# Antibody replacements at the surface of a DUF2218 protein

The binder covers a patch of helices, with a neighbouring strand and loops, on a DUF2218 domain-containing protein from Alphaproteobacteria. This surface mixes histidines and positively charged side chains with aromatic and aliphatic ones.

Target sequence: MTLKATAQTDKASRYLQQLSKHWGHKFHVDFTPEQSTIKLPIGEVFLQAGDAALYISLEPENDDSADKLKDVVVQHIDRFAAREGGLVYVWDQNLE

Starting antibody Fv: VH: EVKLQESGGGLVQPGGSLKLSCATSGFTFSKYGMYWVRQTPEKRLEWVAYISYDGDEIYYPDTVKGRFTISRDNAKNTLYLQMSRLKSEDTAMYYCARDDSLFDEMYWGQGTTVTVSS VL: DIVLTQSPSSLSASLGDTITITCHASQNDVFFTSWYQQKPGNIPKLLIYKASSLQTGVPSRFSGSGSGTGFTLTISSLQPEDIATYYCQQDDIFPYTFGGGTKLEIK

Modelled complex:
Amino acid sequence: MTLKATAQTDKASRYLQQLSKHWGHKFHVDFTPEQSTIKLPIGEVFLQAGDAALYISLEPENDDSADKLKDVVVQHIDRFAAREGGLVYVWDQNLE
Amino acid sequence: EVKLQESGGGLVQPGGSLKLSCATSGFTFSKYGMYWVRQTPEKRLEWVAYISYDGDEIYYPDTVKGRFTISRDNAKNTLYLQMSRLKSEDTAMYYCARDDSLFDEMYWGQGTTVTVSS
Amino acid sequence: DIVLTQSPSSLSASLGDTITITCHASQNDVFFTSWYQQKPGNIPKLLIYKASSLQTGVPSRFSGSGSGTGFTLTISSLQPEDIATYYCQQDDIFPYTFGGGTKLEIK
Repeated sequence: MTLKATAQTDKASRYLQQLSKHWGHKFHVDFTPEQSTIKLPIGEVFLQAGDAALYISLEPENDDSADKLKDVVVQHIDRFAAREGGLVYVWDQNLE
Repeated sequence: EVKLQESGGGLVQPGGSLKLSCATSGFTFSKYGMYWVRQTPEKRLEWVAYISYDGDEIYYPDTVKGRFTISRDNAKNTLYLQMSRLKSEDTAMYYCARDDSLFDEMYWGQGTTVTVSS
Repeated sequence: DIVLTQSPSSLSASLGDTITITCHASQNDVFFTSWYQQKPGNIPKLLIYKASSLQTGVPSRFSGSGSGTGFTLTISSLQPEDIATYYCQQDDIFPYTFGGGTKLEIK
């Protein structure tokens, strides 16, 4: 299962790097200013920084961890984005 | 219920060694990073070791690096701290603490006392 | 290493007062700080994490704020059970560090 979101910001690369450095002490992280792959015990996080948006792709370990993975990622990014009041995340809808 | 139970503290002479244990229950131990934190007789709090959930990342402050070794046994749900070449300034209450997964908070045990005295 | 300097080191206040404890970081860009309460004879208990998030079970009269180098813990409507020592901590940058503590007494 893959969960995807877009968050509008002109600071996407800053937030990507801040999150990647913060978690790089505790988890396996590979990143550049434009892309990040983060391996967490509850799933994988992929970030891409555009000029006007941060693109987020989550692969939870299982369906039961999906909500926690979303919450964890949003709460951390919003801490870095406190000066703009957090971000607005538009999650993709799944149609079955 | 989350439980953290430290053991192995005691009185030891300078230059001596002790091994602390922290038995855990009530959570999936292998999903959490773990800390050792100490509180000195002057009531100062000091972080002394970190080990990641899978054991791949281990960190120490300079004050204990080379003398203390943190380890974990995920099959036994147990955290360890091997302390060597102990000094009087290592006298403290030692707590194990669970890193609350990904939210940067600690869940503390009750502590075990280490006294280094000649 | 990031040094956290707490102010004041001790404080005496009246029931019902609002007080503020500050924590100054020696480096910029600290985002993940915590505040702990330690009552006499007890272990430290978490009050605030991620600078401003309230731990479950902690009364809403406790609040935290700040980023970068300046962080505050505010306690409104002081109660007798608030007699404690309060510590700030950062866990952004290894080595993780704690402030020196602020001892609160109630007149």

Binder residues carry H: for the heavy chain or L: for the light chain, and target residues have no prefix. Numbering runs sequentially along each chain. Every structure and binding outcome here is computed, and none comes from a measurement. Each variant is compared with the baseline, the best design so far.

## 1. H:D104L

What happens when H:D104L puts leucine in CDR-H3?

Predicted binding is much weaker. The aspartate only grazes target H76, yet the leucine variant cannot be placed reliably on the target. So faint a contact does not explain the loss.

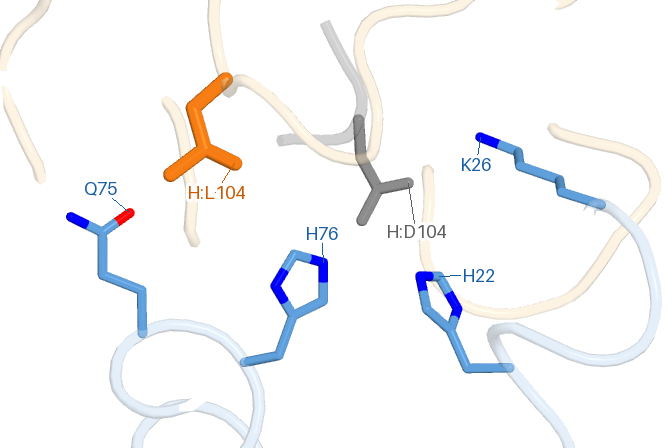
H:D104L overlaid on the baseline pose, with the old side chain gray, the new one orange, and target H22, K26, Q75 and H76 blue. Here and below, any dashes link polar atoms that lie close in one sampled model; a bond that most other predictions lack is treated as absent in the text.

## 2. H:D99N

How does H:D99N, from acid to amide in CDR-H3, fare?

It brings a large predicted loss. The aspartate forms a salt bridge with target K26, while the variant has no dependable pose. Asparagine is similar in size but neutral, which suggests that the charge matters.

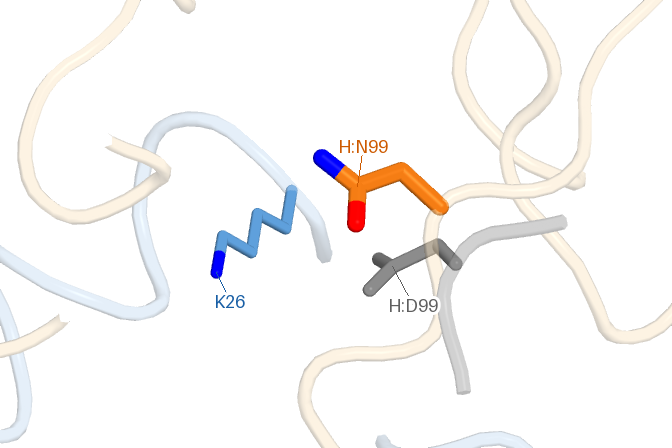
H:D99N beside target K26.

## 3. H:D104S

What does a small polar side chain do in H:D104S?

Predicted binding is sharply reduced. The aspartate's glancing contact with target H76 gives way to an uncertain binding mode. Since both serine and leucine lose, the carboxylate may support the loop's shape or complement the basic surface nearby.

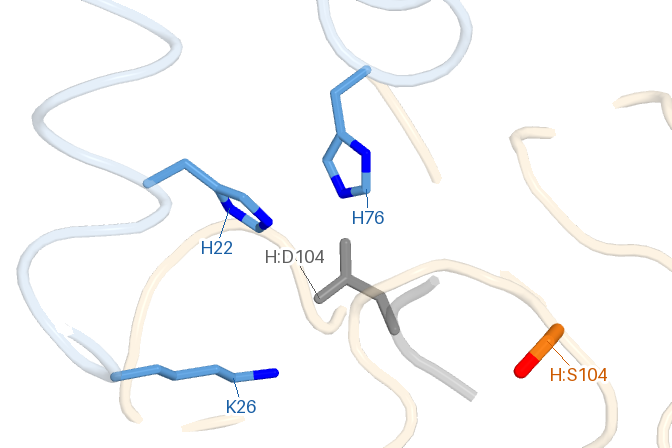
H:D104S overlaid on the baseline pose near target H22, K26 and H76.

## 4. H:F94N's light-chain position: L:F94N

What follows from L:F94N in CDR-L3?

This variant is expected to be a much weaker binder. Phenylalanine rests against target H25, and with asparagine no trustworthy pose emerges. A small amide probably cannot replace the ring's broad packing surface.

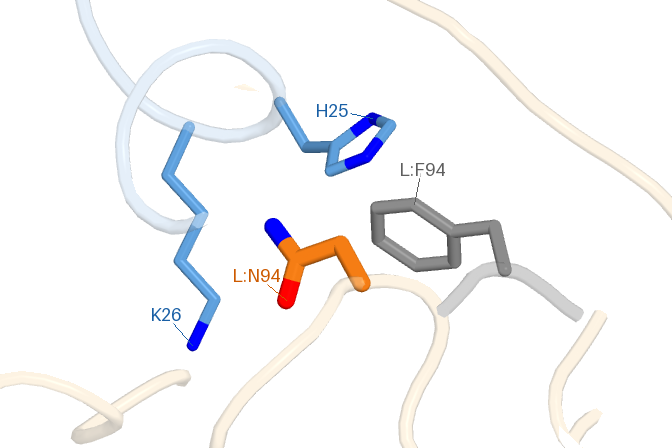
L:F94N overlaid on the baseline pose near target H25 and K26.

## 5. H:F103L

How does H:F103L, an exchange of hydrophobic residues in CDR-H3, compare?

Predicted binding is weaker. The ring lies against target K68, whereas the leucine variant's placement is uncertain. A flat ring may cover lysine's hydrocarbon stem better than a branched chain does.

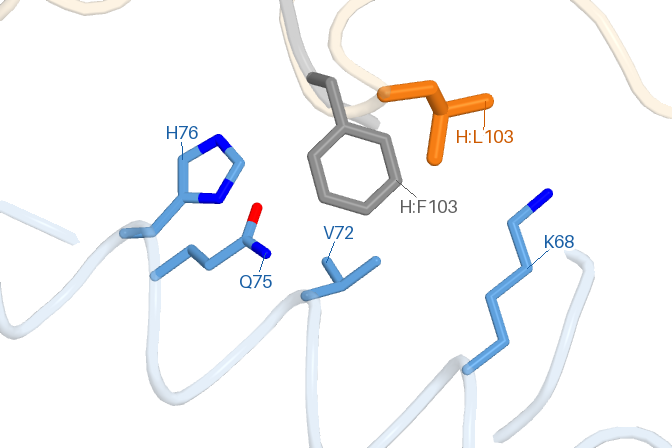
H:F103L overlaid on the baseline pose near target K68, V72, Q75 and H76.

## 6. H:D99Y

What if H:D99Y brings an aromatic ring into CDR-H3?

It is predicted to diminish binding greatly. Tyrosine cannot reproduce the salt bridge to target K26, and the complex is not modelled with confidence. Bulk may contribute, but the missing charge is what tyrosine and asparagine share.

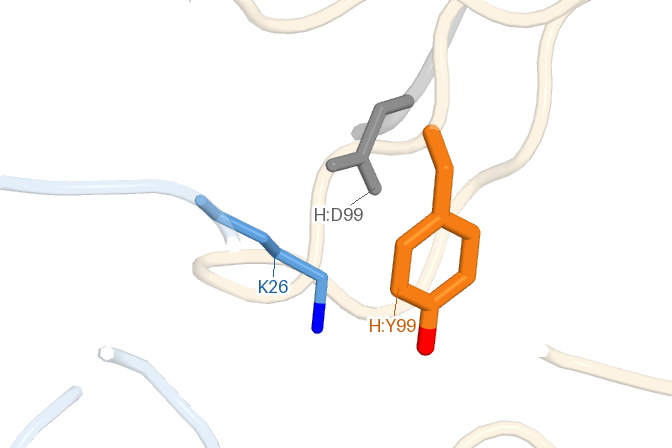
H:D99Y beside target K26.

## 7. H:E57K

What comes of reversing a CDR-H2 charge with H:E57K?

Predicted binding is much stronger, and this variant replaces the starting design as the baseline. Glutamate hardly reaches target H25. Lysine lies along H25 and K26 and hydrogen-bonds to the G24 backbone. Its long stem and ability to donate to a backbone carbonyl plausibly explain the gain, even beside another lysine.

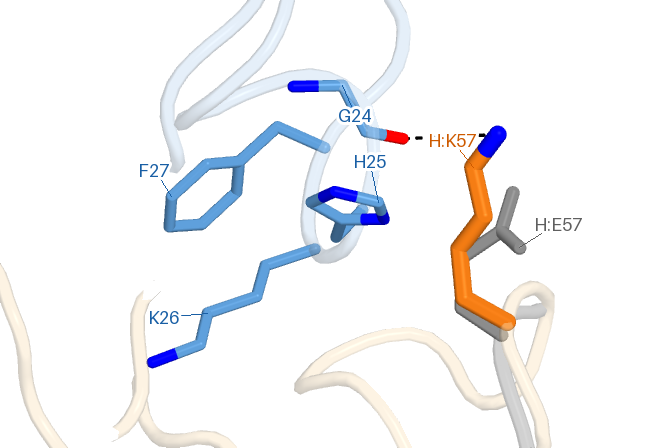
H:E57K with target G24, H25, K26 and F27.

## 8. L:D92T

What is the effect of L:D92T in CDR-L3?

Predicted binding is essentially unchanged, so the baseline stays. In that baseline the aspartate only brushes target H22 and H25. Threonine hydrogen-bonds to H22 through its own backbone, suggesting little dependence on an acidic side chain here.

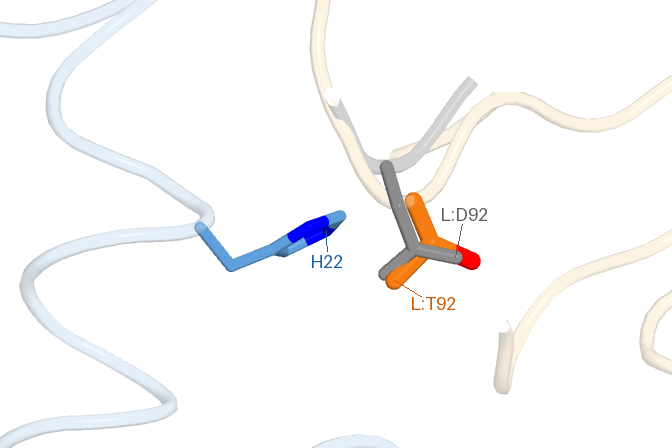
L:D92T beside target H22.

## 9. H:L102V

How does shortening a CDR-H3 side chain with H:L102V turn out?

Predicted binding is about the same, and leucine stays. Leucine nestles among target F27, L40, P41 and V72, while valine retains only F27.

Elsewhere, L:D92 gains a salt bridge to R79 and L:F94 meets K26, while L:F32 leaves F80 and the L:G66 backbone loses its hydrogen bond to R79. These shifts may offset one another.

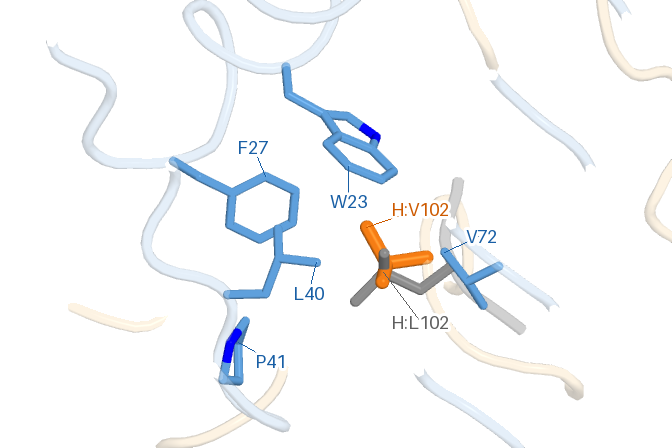
H:L102V among target W23, F27, L40, P41 and V72.

## 10. H:S52Y

What does enlarging a CDR-H2 residue with H:S52Y do?

The result is a large predicted loss. Serine sits at the edge of contact with target K26, and the tyrosine variant finds no reliable placement. There may be too little room for a ring.

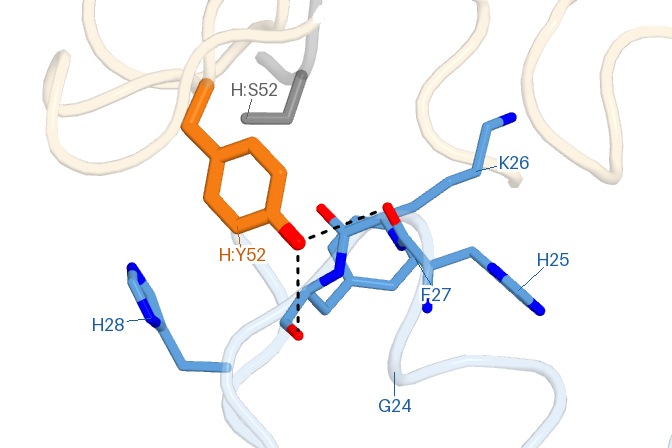
H:S52Y beside the target stretch from G24 to H28.

## 11. L:Q55A

What happens when L:Q55A trims a CDR-L2 side chain?

Predicted binding is improved, and the replacement joins H:E57K in the baseline. Neither glutamine nor alanine touches the target consistently, although L:F94 gains packing against K26. An indirect adjustment of the loops is possible, but the contacts leave the cause open.

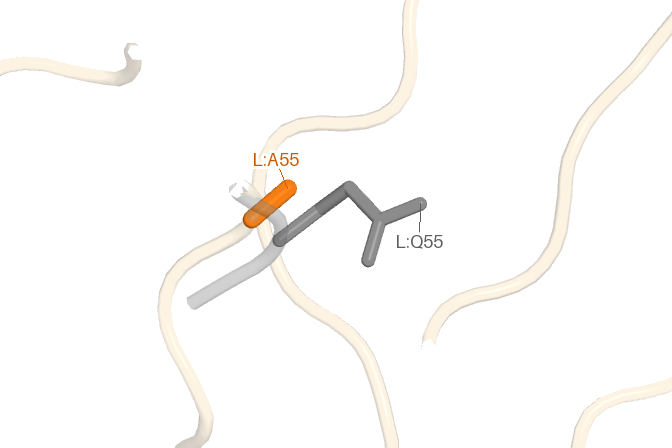
L:Q55A, with no target residue near enough to draw.

## 12. H:Y50F

How does removing a CDR-H2 hydroxyl with H:Y50F affect the design?

Predicted binding is reduced, so tyrosine stays. Both rings lie against target K26, and the differences appear elsewhere. H:S101 loses contact with F27, H:F103 leaves Q75, and L:D92 loses a hydrogen bond to H22. Meanwhile H:L102 gains W23 and H:F103 gains I42. The hydroxyl may help position the surrounding loops.

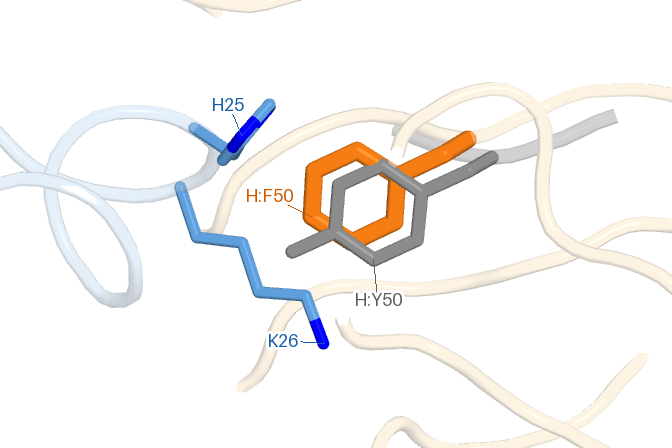
H:Y50F near target H25 and K26.

## 13. L:F31Y

What about adding a hydroxyl in CDR-L1 with L:F31Y?

Predicted binding holds roughly level, and the baseline is kept. Both residues touch target F80 and hydrogen-bond to R79 through their backbone. Tyrosine adds a hydrogen bond to Q18 and packing against R79, while L:Y96 gains contact with K26. The new bond may merely repay the cost of displacing water.

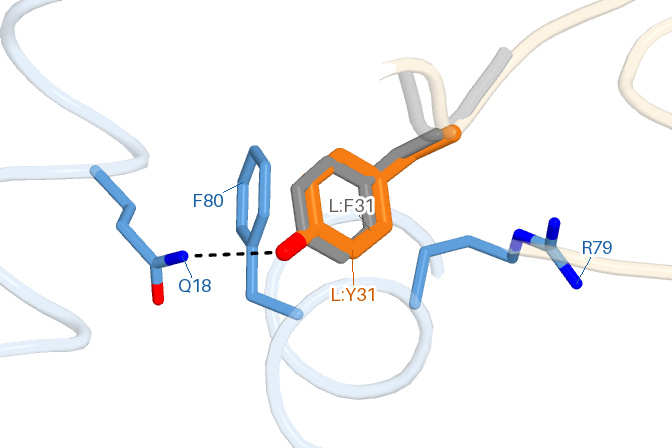
L:F31Y with target Q18, R79 and F80.

## 14. H:S101E

Where does H:S101E, another acid in CDR-H3, lead?

It is predicted to boost binding and enters the baseline. Serine touches target K26 and F27. Glutamate keeps those contacts, forms a salt bridge with K26, presses against H22 and W23, and hydrogen-bonds to H22, W23 and H76. H:Y35 also gains a hydrogen bond to K26, and L:K50 settles against H76. The longer side chain appears to carry its carboxylate into a cluster of hydrogen-bond donors.

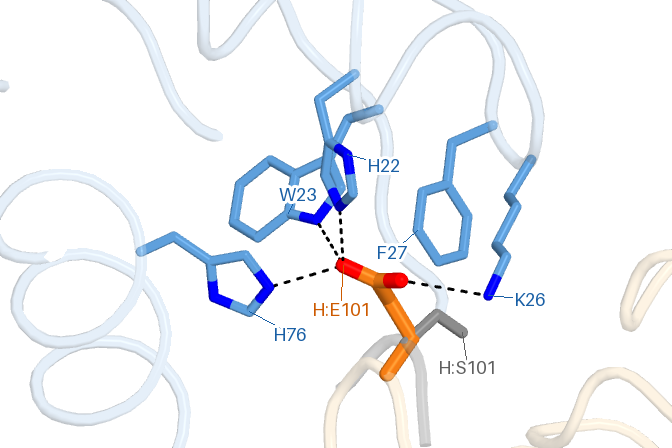
H:S101E among target H22, W23, K26, F27 and H76.

## 15. L:I93D

What does an added acid do in CDR-L3, with L:I93D?

Predicted binding is practically unchanged, and isoleucine stays. It has no persistent target contact, whereas aspartate touches and hydrogen-bonds to H25. Neighbouring L:D92 loses its hydrogen bond to H22, so the variant may simply trade interactions.

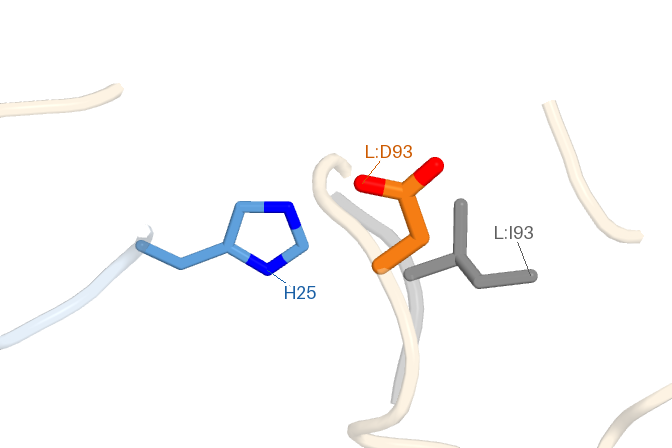
L:I93D beside target H25.

## The resulting design

The best design overall is variant 14, carrying H:E57K, L:Q55A and H:S101E. Its interface is modelled with confidence, and it is expected to be a much stronger binder than the start.

Final sequence: VH: EVKLQESGGGLVQPGGSLKLSCATSGFTFSKYGMYWVRQTPEKRLEWVAYISYDGDKIYYPDTVKGRFTISRDNAKNTLYLQMSRLKSEDTAMYYCARDDELFDEMYWGQGTTVTVSS VL: DIVLTQSPSSLSASLGDTITITCHASQNDVFFTSWYQQKPGNIPKLLIYKASSLATGVPSRFSGSGSGTGFTLTISSLQPEDIATYYCQQDDIFPYTFGGGTKLEIK

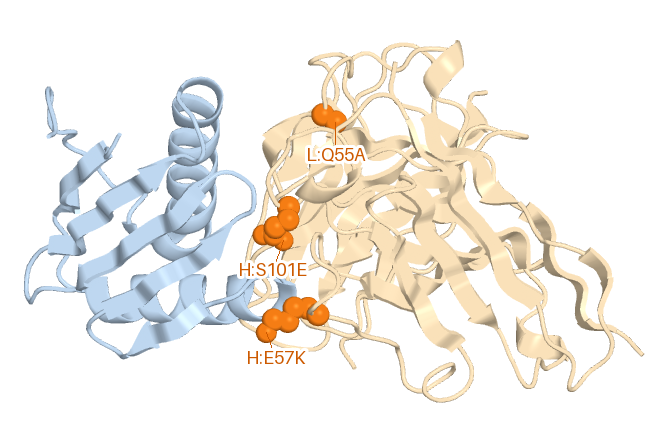
The final complex, with the target pale blue, the binder pale orange and the side chains that differ from the start as orange spheres.

## What this target wants from a binder

The predictions favor surrounding target K26 with acids at H:99 and H:101, the latter a glutamate that also reaches H22, W23 and H76. H:Y35, H:Y50 and L:Y96 line the same site. Lysine is favored at H:57, where it packs along H25 and K26, although its bond to G24 is absent from the final model.

Phenylalanine is preferred at L:94, against H25, and at H:103, which ends up against I42. H:L102 covers the hydrophobic patch around F27 but tolerates valine, while L:F31 and L:F32 cover F80. Aspartate at H:104 and alanine at L:55 are favored despite little or no direct contact.

The predictions argue against removing the charge at H:99 or H:104, placing a bulky ring at H:52, or dropping the hydroxyl of H:Y50. New hydrogen bonds from L:31 or L:93 bring no clear predicted gain.